# A Nanobody Against the Acetolactate Synthase Small Subunit: A Study in Interface Chemistry

The target was the small subunit of a bacterial acetolactate synthase, the regulatory partner of an enzyme in branched-chain amino acid synthesis. The binder was a nanobody, a single antibody domain that meets its target mainly through three loops, CDR1 to CDR3. Residues are numbered sequentially along each chain shown.

Target sequence: MKHTISILLENRFGAFDRVANLFSGKGFNLHSITIGETEIKDVMRMTIVTSGDDQIVDQVLKQLNRLVDTLKVVDLTEHERTERELALITVSYQKGNLQELKNISDIFRGKIVDINNKSIMFEITGPPVKINAAVNVLMPYGIKEMARTGTVALKRGEQINVAKPDLEPV

Starting nanobody: EVQLVESGGGLVQPGGSLRLSCAASGYTDSILAEGWYRQAPGKGREFVAAITRDGFLNYADSVKGRFTISRDNSKNTVYLQMNSLRAEDTAVYYCAALLYGRPPRFYWGQGTQVTVSS

Predicted complex (target, then binder):
């Protein structure tokens, strides 16, 4: 089962490592990890997309809540949420297929962000399922390289209580 | 291989509506996405709308809010509902299907003329 987990953590030395080790030691498949600053000074948000046994995921969620660095842990998997990712994809091309690659980019609302004699780079943003569909279509042309940010996700309609009473302006 | 047959084009006044249909036959199980492109005289073929196998939709900015793409999987038919038509929508409209392959290939219909008289 795939799980999307959101963690607010204090930006302290070693906090990321402690969180990551709980997943690495449990035999999970980690699909993505993102971490970034929040609107609250010294508070980071980490989004983890992983697959594994639901019972083992529950154990990890309990362990995450016990870490001194974690302020809030939410399993977004069964909640309505907004998910987004950005990908940069460099594809080989020949003169005869440039128009087809442009048409594919149109289908996925991609942007051409670089082009040279041998390759074209697309920027594609959206839900991870959109990125995956675009990659599958582009793969047979010859993807030279790809960089994906990983998933950021927020729960729809939920207030983050830690963010309200203790916020410092950024 | 896939064959695409468009229908529903014609002459319409500004502000009017048309519904285009694209019936697909052949190896339709390989279709990854379907959509509509258009080509006005003296211009290149431009993207209008698409729907992927997974149901993701995309529209060109110029038609967003006025055009709606939909698909009937039981009939292997894709529709383009065009409302609030403008003179600049005048073009030959082409149905397109993107099929799985190495590399994936676009298949195109013969096109249907849409004329919006001002």
């Amino acid at each position: 089962m795939k799980h999307t987990i959101s963690i607010l953590l204090e930006n302290r030395f070693g906090a990321f490592d402690r969180v990551a080790n709980l997943f690495s030691g449990k035999g999970f498949n980690l699909h993505s990890i993102t971490i970034g600053e929040t609107e609250i000074k010294d508070v980071m948000r980490m989004t983890i997309v992983t697959s594994g046994d639901d019972q083992i995921v529950d154990q990890v969620l309990k362990q995450l809540n016990r870490l001194v660095d974690t302020l809030k842990v939410v399993d977004l998997t069964e909640h309505e949420r907004t998910e987004r990712e950005l990908a940069l994809i460099t594809v080989s091309y020949q003169k005869g297929n440039l128009q087809e690659l442009k048409n594919i980019s149109d289908i996925f609302r991609g942007k051409i962000v670089d082009i040279n004699n041998k390759s074209i780079m697309f920027e594609i943003t959206g839900p991870p399922v959109k990125i995956n569909a675009a990659v599958n279509v582009l793969m047979p042309y010859g993807i030279k390289e790809m960089a994906r940010t990983g998933t950021v996700a927020l729960k729809r309609g939920e207030q983050i209580n830690v963010a309200k009473p203790d916020l410092e302006p950024v | 291989e896939v064959q695409l047959v468009e229908s529903g084009g014609g002459l319409v006044q500004p502000g009017g509506s048309l519904r285009l249909s694209c019936a697909a036959s052949g190896y339709t199980d390989s279709i990854l996405a379907e959509g509509w492109y258009r080509q006005a005289p003296g211009k290149g073929r431009e993207f209008v709308a698409a729907i992927t196998r997974d149901g993701f939709l995309n529209y060109a900015d110029s038609v967003k809010g006025r055009f709606t793409i939909s698909r009937d999987n039981s009939k292997n038919t894709v529709y383009l509902q065009m409302n609030s038509l403008r003179a600049e929508d005048t073009a030959v409209y082409y149905c397109a299907a993107l099929l799985y392959g190495r590399p994936p290939r676009f298949y195109w219909g013969q096109g249907t003329q849409v004329t919006v008289s001002s």

The target surface considered here is mostly helical. I104, I107, F108, V129, A133, V137 and P140 give it an apolar character, and Y141 adds an aromatic ring. Polar and charged groups lie among them: N97, E100, N103, D106, K130 and N136, with R109 in a loop. Such a surface offers greasy patches to fill and charges to answer.

All structures and all verdicts on binding below were computed; none comes from an experiment. The starting nanobody could not be placed on the target with confidence, so its own contacts are unknown. Each candidate was compared with the baseline, the best design up to that point.

## 1. F56->Y + N58->F

Both substitutions lay in CDR2. The first added a hydroxyl to an aromatic ring; the second replaced a small polar side chain with a large apolar one. What F56 and N58 touched beforehand could not be said.

Given F56->Y + N58->F, the model would expect binding that was diminished, and the baseline was kept. The new pose was also unreliable, so no contact explains the result.

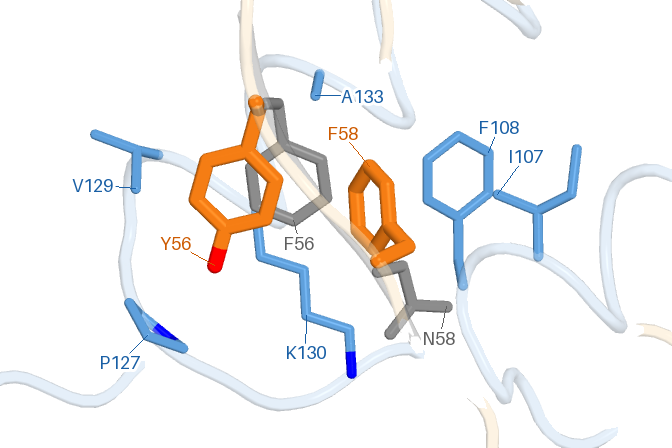
Close-up of F56->Y and N58->F, old side chains gray, new ones orange and target residues blue, including I107, F108 and K130, with the old binder laid onto the new pose. Throughout, dashed lines are the polar contacts of just the one model drawn; some don't hold up in repeat predictions, and the text doesn't count them.

## 2. N58->W + P104->M

This candidate placed a bulky indole at 58 in CDR2 and exchanged a rigid proline for flexible methionine at 104 in CDR3. Neither original residue had a dependable contact to describe.

The predicted effect of N58->W + P104->M on binding was detrimental, and the baseline stood. Again no trustworthy pose emerged, and the two changes cannot be judged separately.

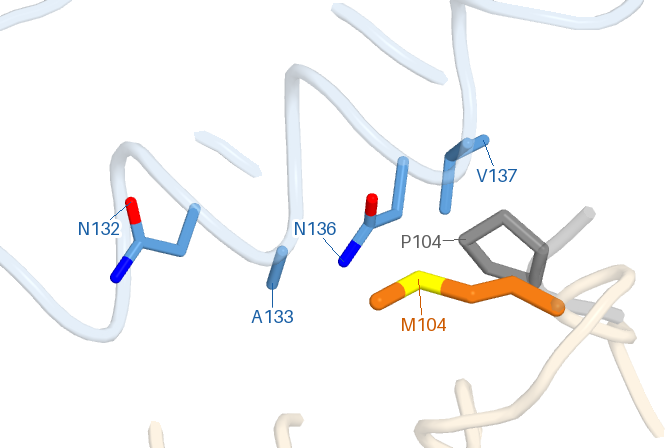
Close-up of P104->M beside target residues N132, A133, N136 and V137, with the old binder laid onto the new pose.

## 3. A33->L

Residue 33 sits in CDR1. Alanine offers only a methyl group, and no contact could be assigned to it with confidence.

Predicted binding of the binder after A33->L was far better than that of the baseline, and the substitution was carried forward. The nanobody now had a credible pose, in which L33 packed against I107 and V137 of the target. The larger apolar side chain probably filled space between these two residues that alanine had left open.

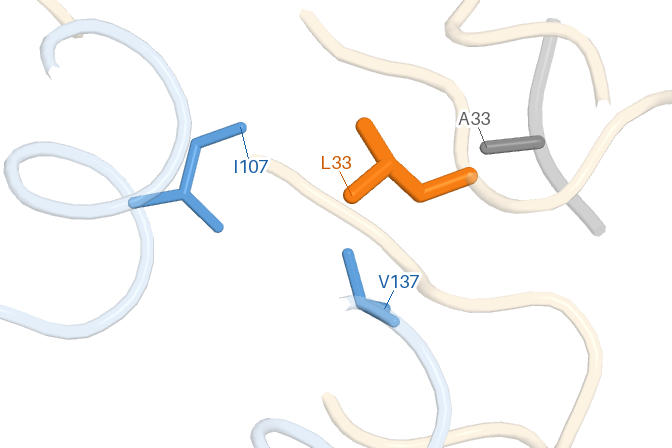
Close-up of A33->L beside target residues I107 and V137.

## 4. F56->L + N58->H

With a pose in hand, the CDR2 contacts of the baseline could be read. F56 packed against F108, K130 and A133, while the side chain of N58 hydrogen-bonded to the backbone of I107.

Given F56->L + N58->H, the model would expect diminished binding, so the baseline was unchanged. L56 touched only V129, and H58 packed against I107 and F108 without the hydrogen bond. Loss of the aromatic ring, of the hydrogen bond, or of both may be to blame.

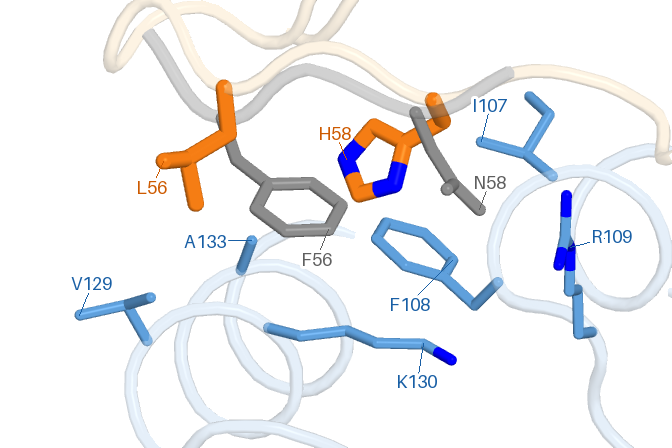
Close-up of F56->L and N58->H beside target residues I107, F108, R109, V129, K130 and A133.

## 5. N58->M + F106->G

N58 supplied the hydrogen bond to I107. In CDR3, the ring of F106 packed among E100, N103, I104 and I107, and its backbone hydrogen-bonded to E100.

The predicted effect of N58->M + F106->G on binding was neutral, and the baseline was retained. M58 packed against I107, F108 and V170; G106 kept only the backbone hydrogen bond. Contacts from L33, Y37 and F47 to V137, N103 and D106 also disappeared. The new apolar contacts at 58 may have offset part of this, but the contacts alone do not account for so even a result.

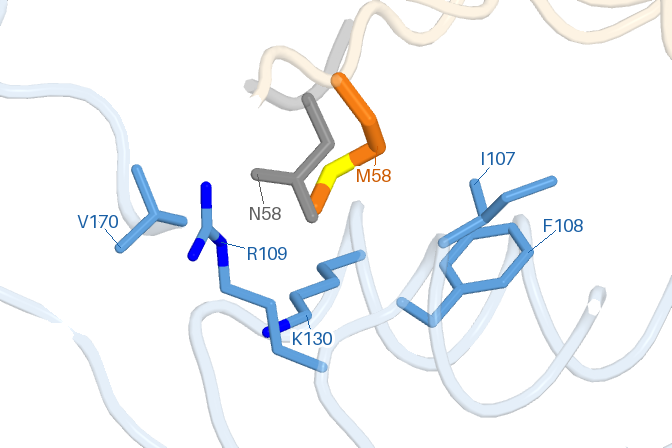
Close-up of N58->M beside target residues I107, F108, R109, K130 and V170.

## 6. F106->Y

This substitution added a single hydroxyl to the ring of F106, which in the baseline lay among E100, N103, I104 and I107.

Predicted binding of the binder after F106->Y was far worse than that of the baseline, which therefore stayed in place. The confident pose was lost. A likely reason is that the extra polar group was poorly accommodated where the phenyl ring had packed.

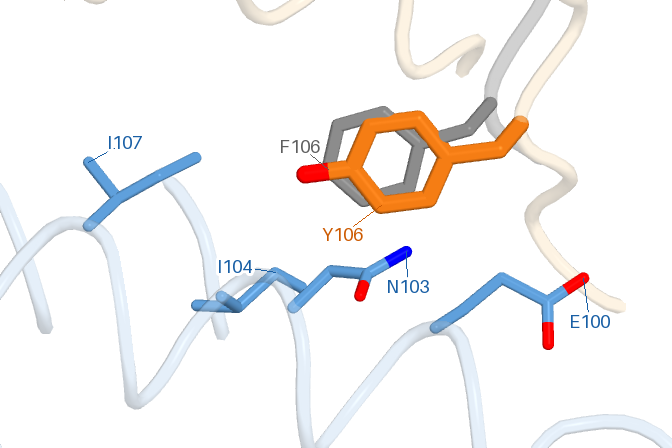
Close-up of F106->Y beside target residues E100, N103, I104 and I107.

## 7. L99->V + Y100->N

Both positions lie in CDR3. L99 had no steady contact with the target, and Y100 packed against P140.

Given L99->V + Y100->N, the model would expect improved binding, and both substitutions entered the baseline. Yet V99 still lacked a steady contact, N100 still packed against P140, and F47 lost its contact with D106. The listed contacts do not explain the gain, nor do they show which substitution produced it.

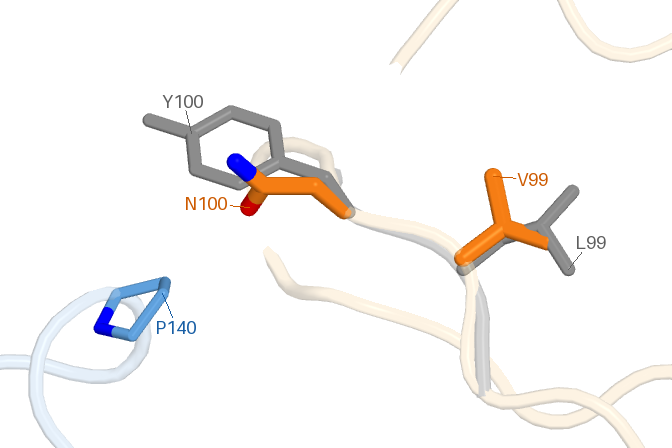
Close-up of L99->V and Y100->N beside target residue P140.

## 8. G101->I

G101, in CDR3, made no steady contact with the target. Isoleucine brought a branched apolar side chain in place of none.

The predicted effect of G101->I on binding was neutral, and the baseline was kept. I101 found no steady contact either. Nearby, R105 gained a salt bridge with E100 while the backbone of F106 lost its hydrogen bond to the same residue, an exchange that may have roughly balanced.

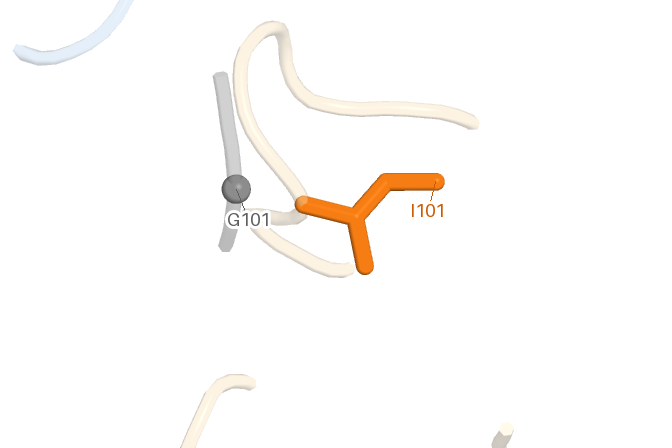
Close-up of G101->I, with no target residue close enough to be drawn.

## 9. L33->W + L98->I

L33 packed against I107 and V137, and L98, in CDR3, packed against I104. The candidate enlarged the first side chain and changed the shape of the second.

Predicted binding of the binder after L33->W + L98->I was far worse than that of the baseline, which was left as it was. No reliable pose remained. Tryptophan may have been too large for the space that leucine filled, but the contribution of L98->I was not isolated.

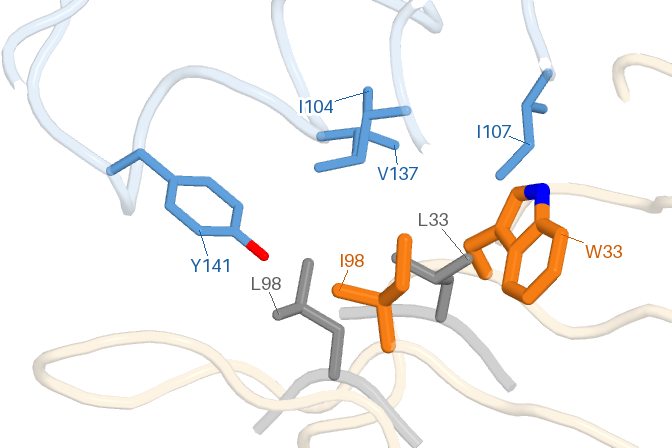
Close-up of L33->W and L98->I beside target residues I104, I107, V137 and Y141.

## 10. R105->L + F106->W

R105 made only marginal contact with E100, while F106 retained its packing and its backbone hydrogen bond. This candidate removed a positive charge and enlarged an aromatic ring.

Given R105->L + F106->W, the model would expect diminished binding, and the baseline did not change. L105 had no steady contact, and W106 kept only E100 and N103. P103 and the backbone of P104 also lost their contacts with Y141. The bulkier ring may have disturbed the loop, though loss of the arginine could have contributed.

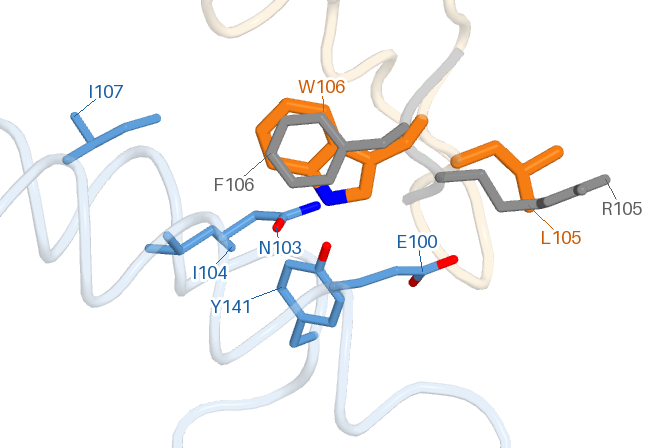
Close-up of R105->L and F106->W beside target residues E100, N103, I104, I107 and Y141.

## 11. D54->E + Y59->Q

In CDR2, D54 hydrogen-bonded to N136, and Y59 used its backbone to hydrogen-bond to R109.

The predicted effect of D54->E + Y59->Q on binding was neutral, and the baseline was retained. Both hydrogen bonds survived, and Y37 and F47 gained packing against N103 and D106. Glutamate preserved the acidic group, and a backbone contact depends less on the side chain, which plausibly explains the tolerance.

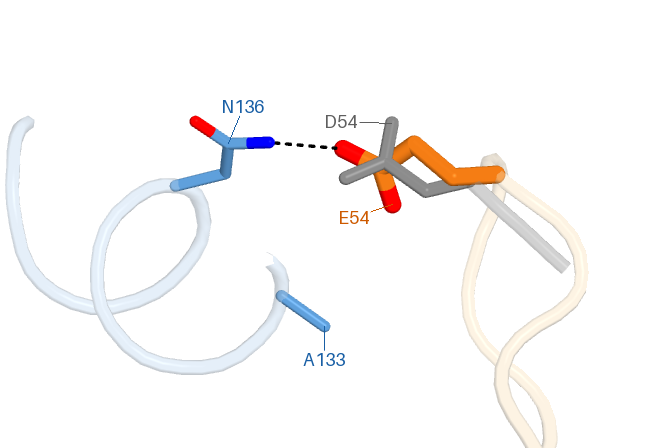
Close-up of D54->E beside target residues A133 and N136.

## 12. N58->Q + P104->V

N58 hydrogen-bonded to the backbone of I107. P104 packed against P140 and Y141, with a backbone hydrogen bond to Y141.

Predicted binding of the binder after N58->Q + P104->V was on par with that of the baseline, which stayed. Q58 kept its hydrogen bond and added contacts with I107 and R109. V104 kept its packing but lost the backbone hydrogen bond, and P103 lost Y141. Gains in CDR2 may have offset losses in CDR3.

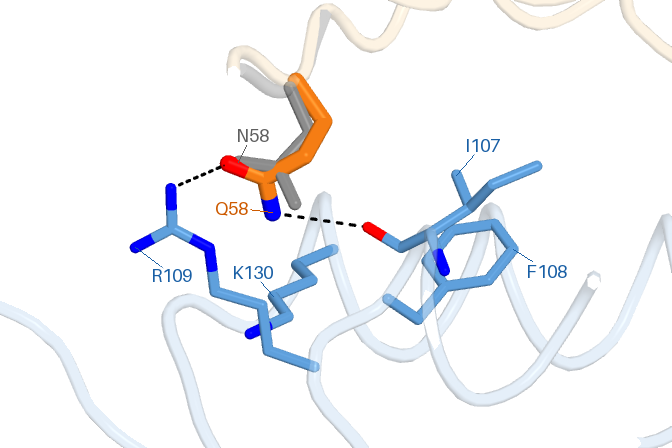
Close-up of N58->Q beside target residues I107, F108, R109 and K130.

## 13. P103->H

P103 packed against Y141. Histidine replaced this compact apolar residue with a polar aromatic one.

Given P103->H, the model would expect severely diminished binding, so the baseline was unchanged. H103 made only a faint contact with Q94, and the backbone hydrogen bond from P104 to Y141 was lost. The apolar proline probably suited the face of Y141 better than the more polar ring did.

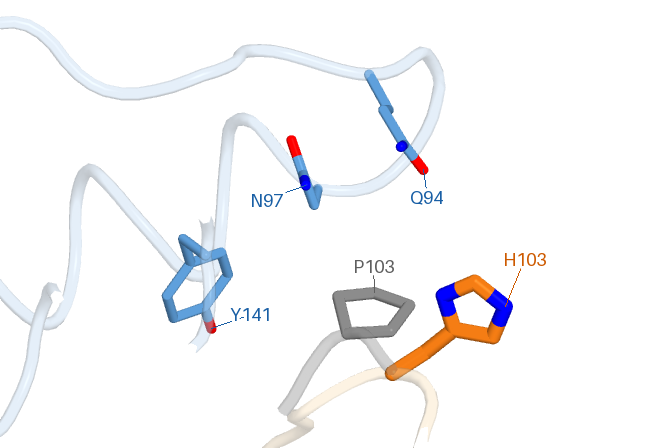
Close-up of P103->H beside target residues Q94, N97 and Y141.

## 14. P104->H

The same exchange was made one position along, where P104 packed against P140 and Y141 and its backbone bonded to Y141.

The predicted effect of P104->H on binding was detrimental, and the baseline was kept. H104 still packed against both residues and gained a hydrogen bond to the backbone of V137, while F47 gained D106. However, the backbone bond to Y141 and the packing of P103 were lost. A polar ring may be less suited to this largely apolar spot.

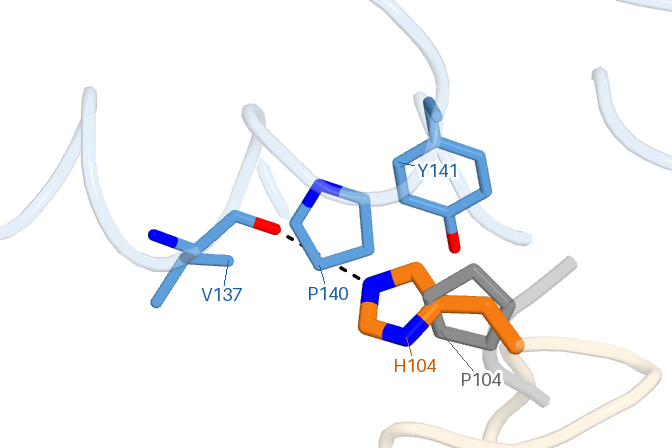
Close-up of P104->H beside target residues V137, P140 and Y141.

## 15. F56->Y + N58->S

F56 packed against F108, K130 and A133; N58 hydrogen-bonded to the backbone of I107. This candidate added a hydroxyl at 56 and shortened the polar side chain at 58.

Predicted binding of the binder after F56->Y + N58->S was better than that of the baseline, and both substitutions were carried forward. Y56 kept its partners and added V129; S58 kept the hydrogen bond and packed against I107. R105 gained a salt bridge with E100 and a hydrogen bond to the backbone of G96, although the backbone bond from F106 to E100 was lost. Retaining an aromatic ring and a small polar group probably helped, but the pair cannot be divided.

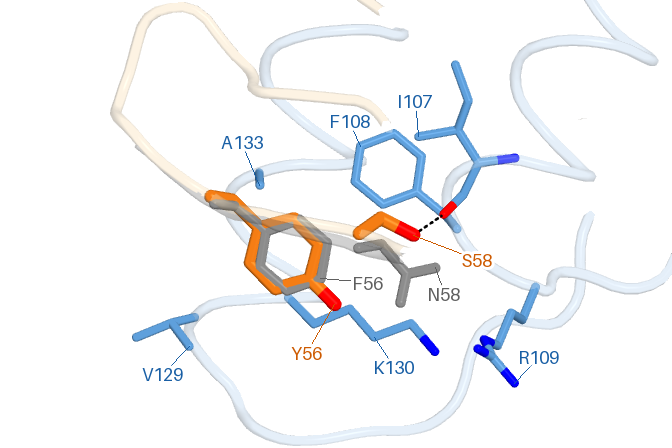
Close-up of F56->Y and N58->S beside target residues I107, F108, R109, V129, K130 and A133.

## 16. D29->S + E34->M

Both residues belong to CDR1, and neither had a steady contact with the target. The candidate removed two negative charges.

Given D29->S + E34->M, the model would expect unaltered binding, and the baseline stood. The new residues made no steady contact. P103 lost N97 and R105 lost its bond to the backbone of G96, apparently without appreciable cost.

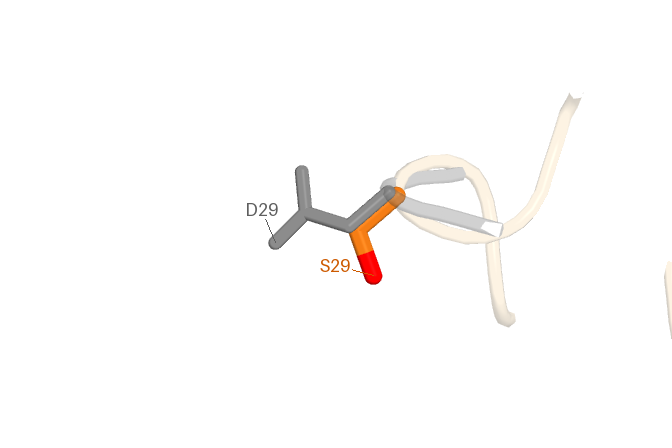
Close-up of D29->S, with no target residue close enough to be drawn.

## The resulting design

The best design overall was the one reached with F56->Y + N58->S, which also carried A33->L, L99->V and Y100->N. Its predicted binding was far better than that of the starting nanobody, and its modelled interface was confident.

Final nanobody: EVQLVESGGGLVQPGGSLRLSCAASGYTDSILLEGWYRQAPGKGREFVAAITRDGYLSYADSVKGRFTISRDNSKNTVYLQMNSLRAEDTAVYYCAALVNGRPPRFYWGQGTQVTVSS

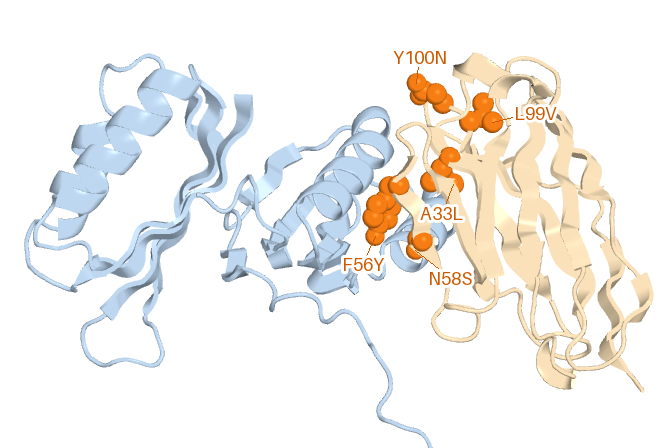
The whole final complex, target pale blue and binder pale orange, with the side chains that differ from the start as orange spheres.

## What this target wants from a binder

The predictions favor an apolar side chain of moderate size at binder position 33, set against I107 and V137. Leucine supplied it; alanine was far poorer, and tryptophan failed in combination with L98->I.

In CDR2, they favor an aromatic residue at 56, near F108, V129, K130 and A133, and a small polar one at 58 that can reach the backbone of I107. These preferences are tentative, since every test was paired. Glutamine and methionine at 58 also appeared in neutral pairs. An acid at 54 suits N136, and position 59 tolerated glutamine while its backbone still met R109.

In CDR3, proline at 103 is strongly favored over histidine against Y141. At 104, compact apolar residues look preferable to histidine beside P140 and Y141, with valine tolerated in a pair. Phenylalanine at 106 suits the surroundings of E100, N103 and I104; adding a hydroxyl was very costly, whereas glycine was tolerated alongside N58->M. Arginine at 105 can answer the negative charge of E100, although its value was never isolated.

Charge deserves equal care around R109 of the target. D61 of the binder formed a salt bridge with it, but K64 placed a like charge nearby, an untested liability. Positions 29, 34 and 101 touched nothing steadily, and changing them brought no predicted benefit. Above all, the predictions advise against polar additions where an apolar side chain is already closely packed.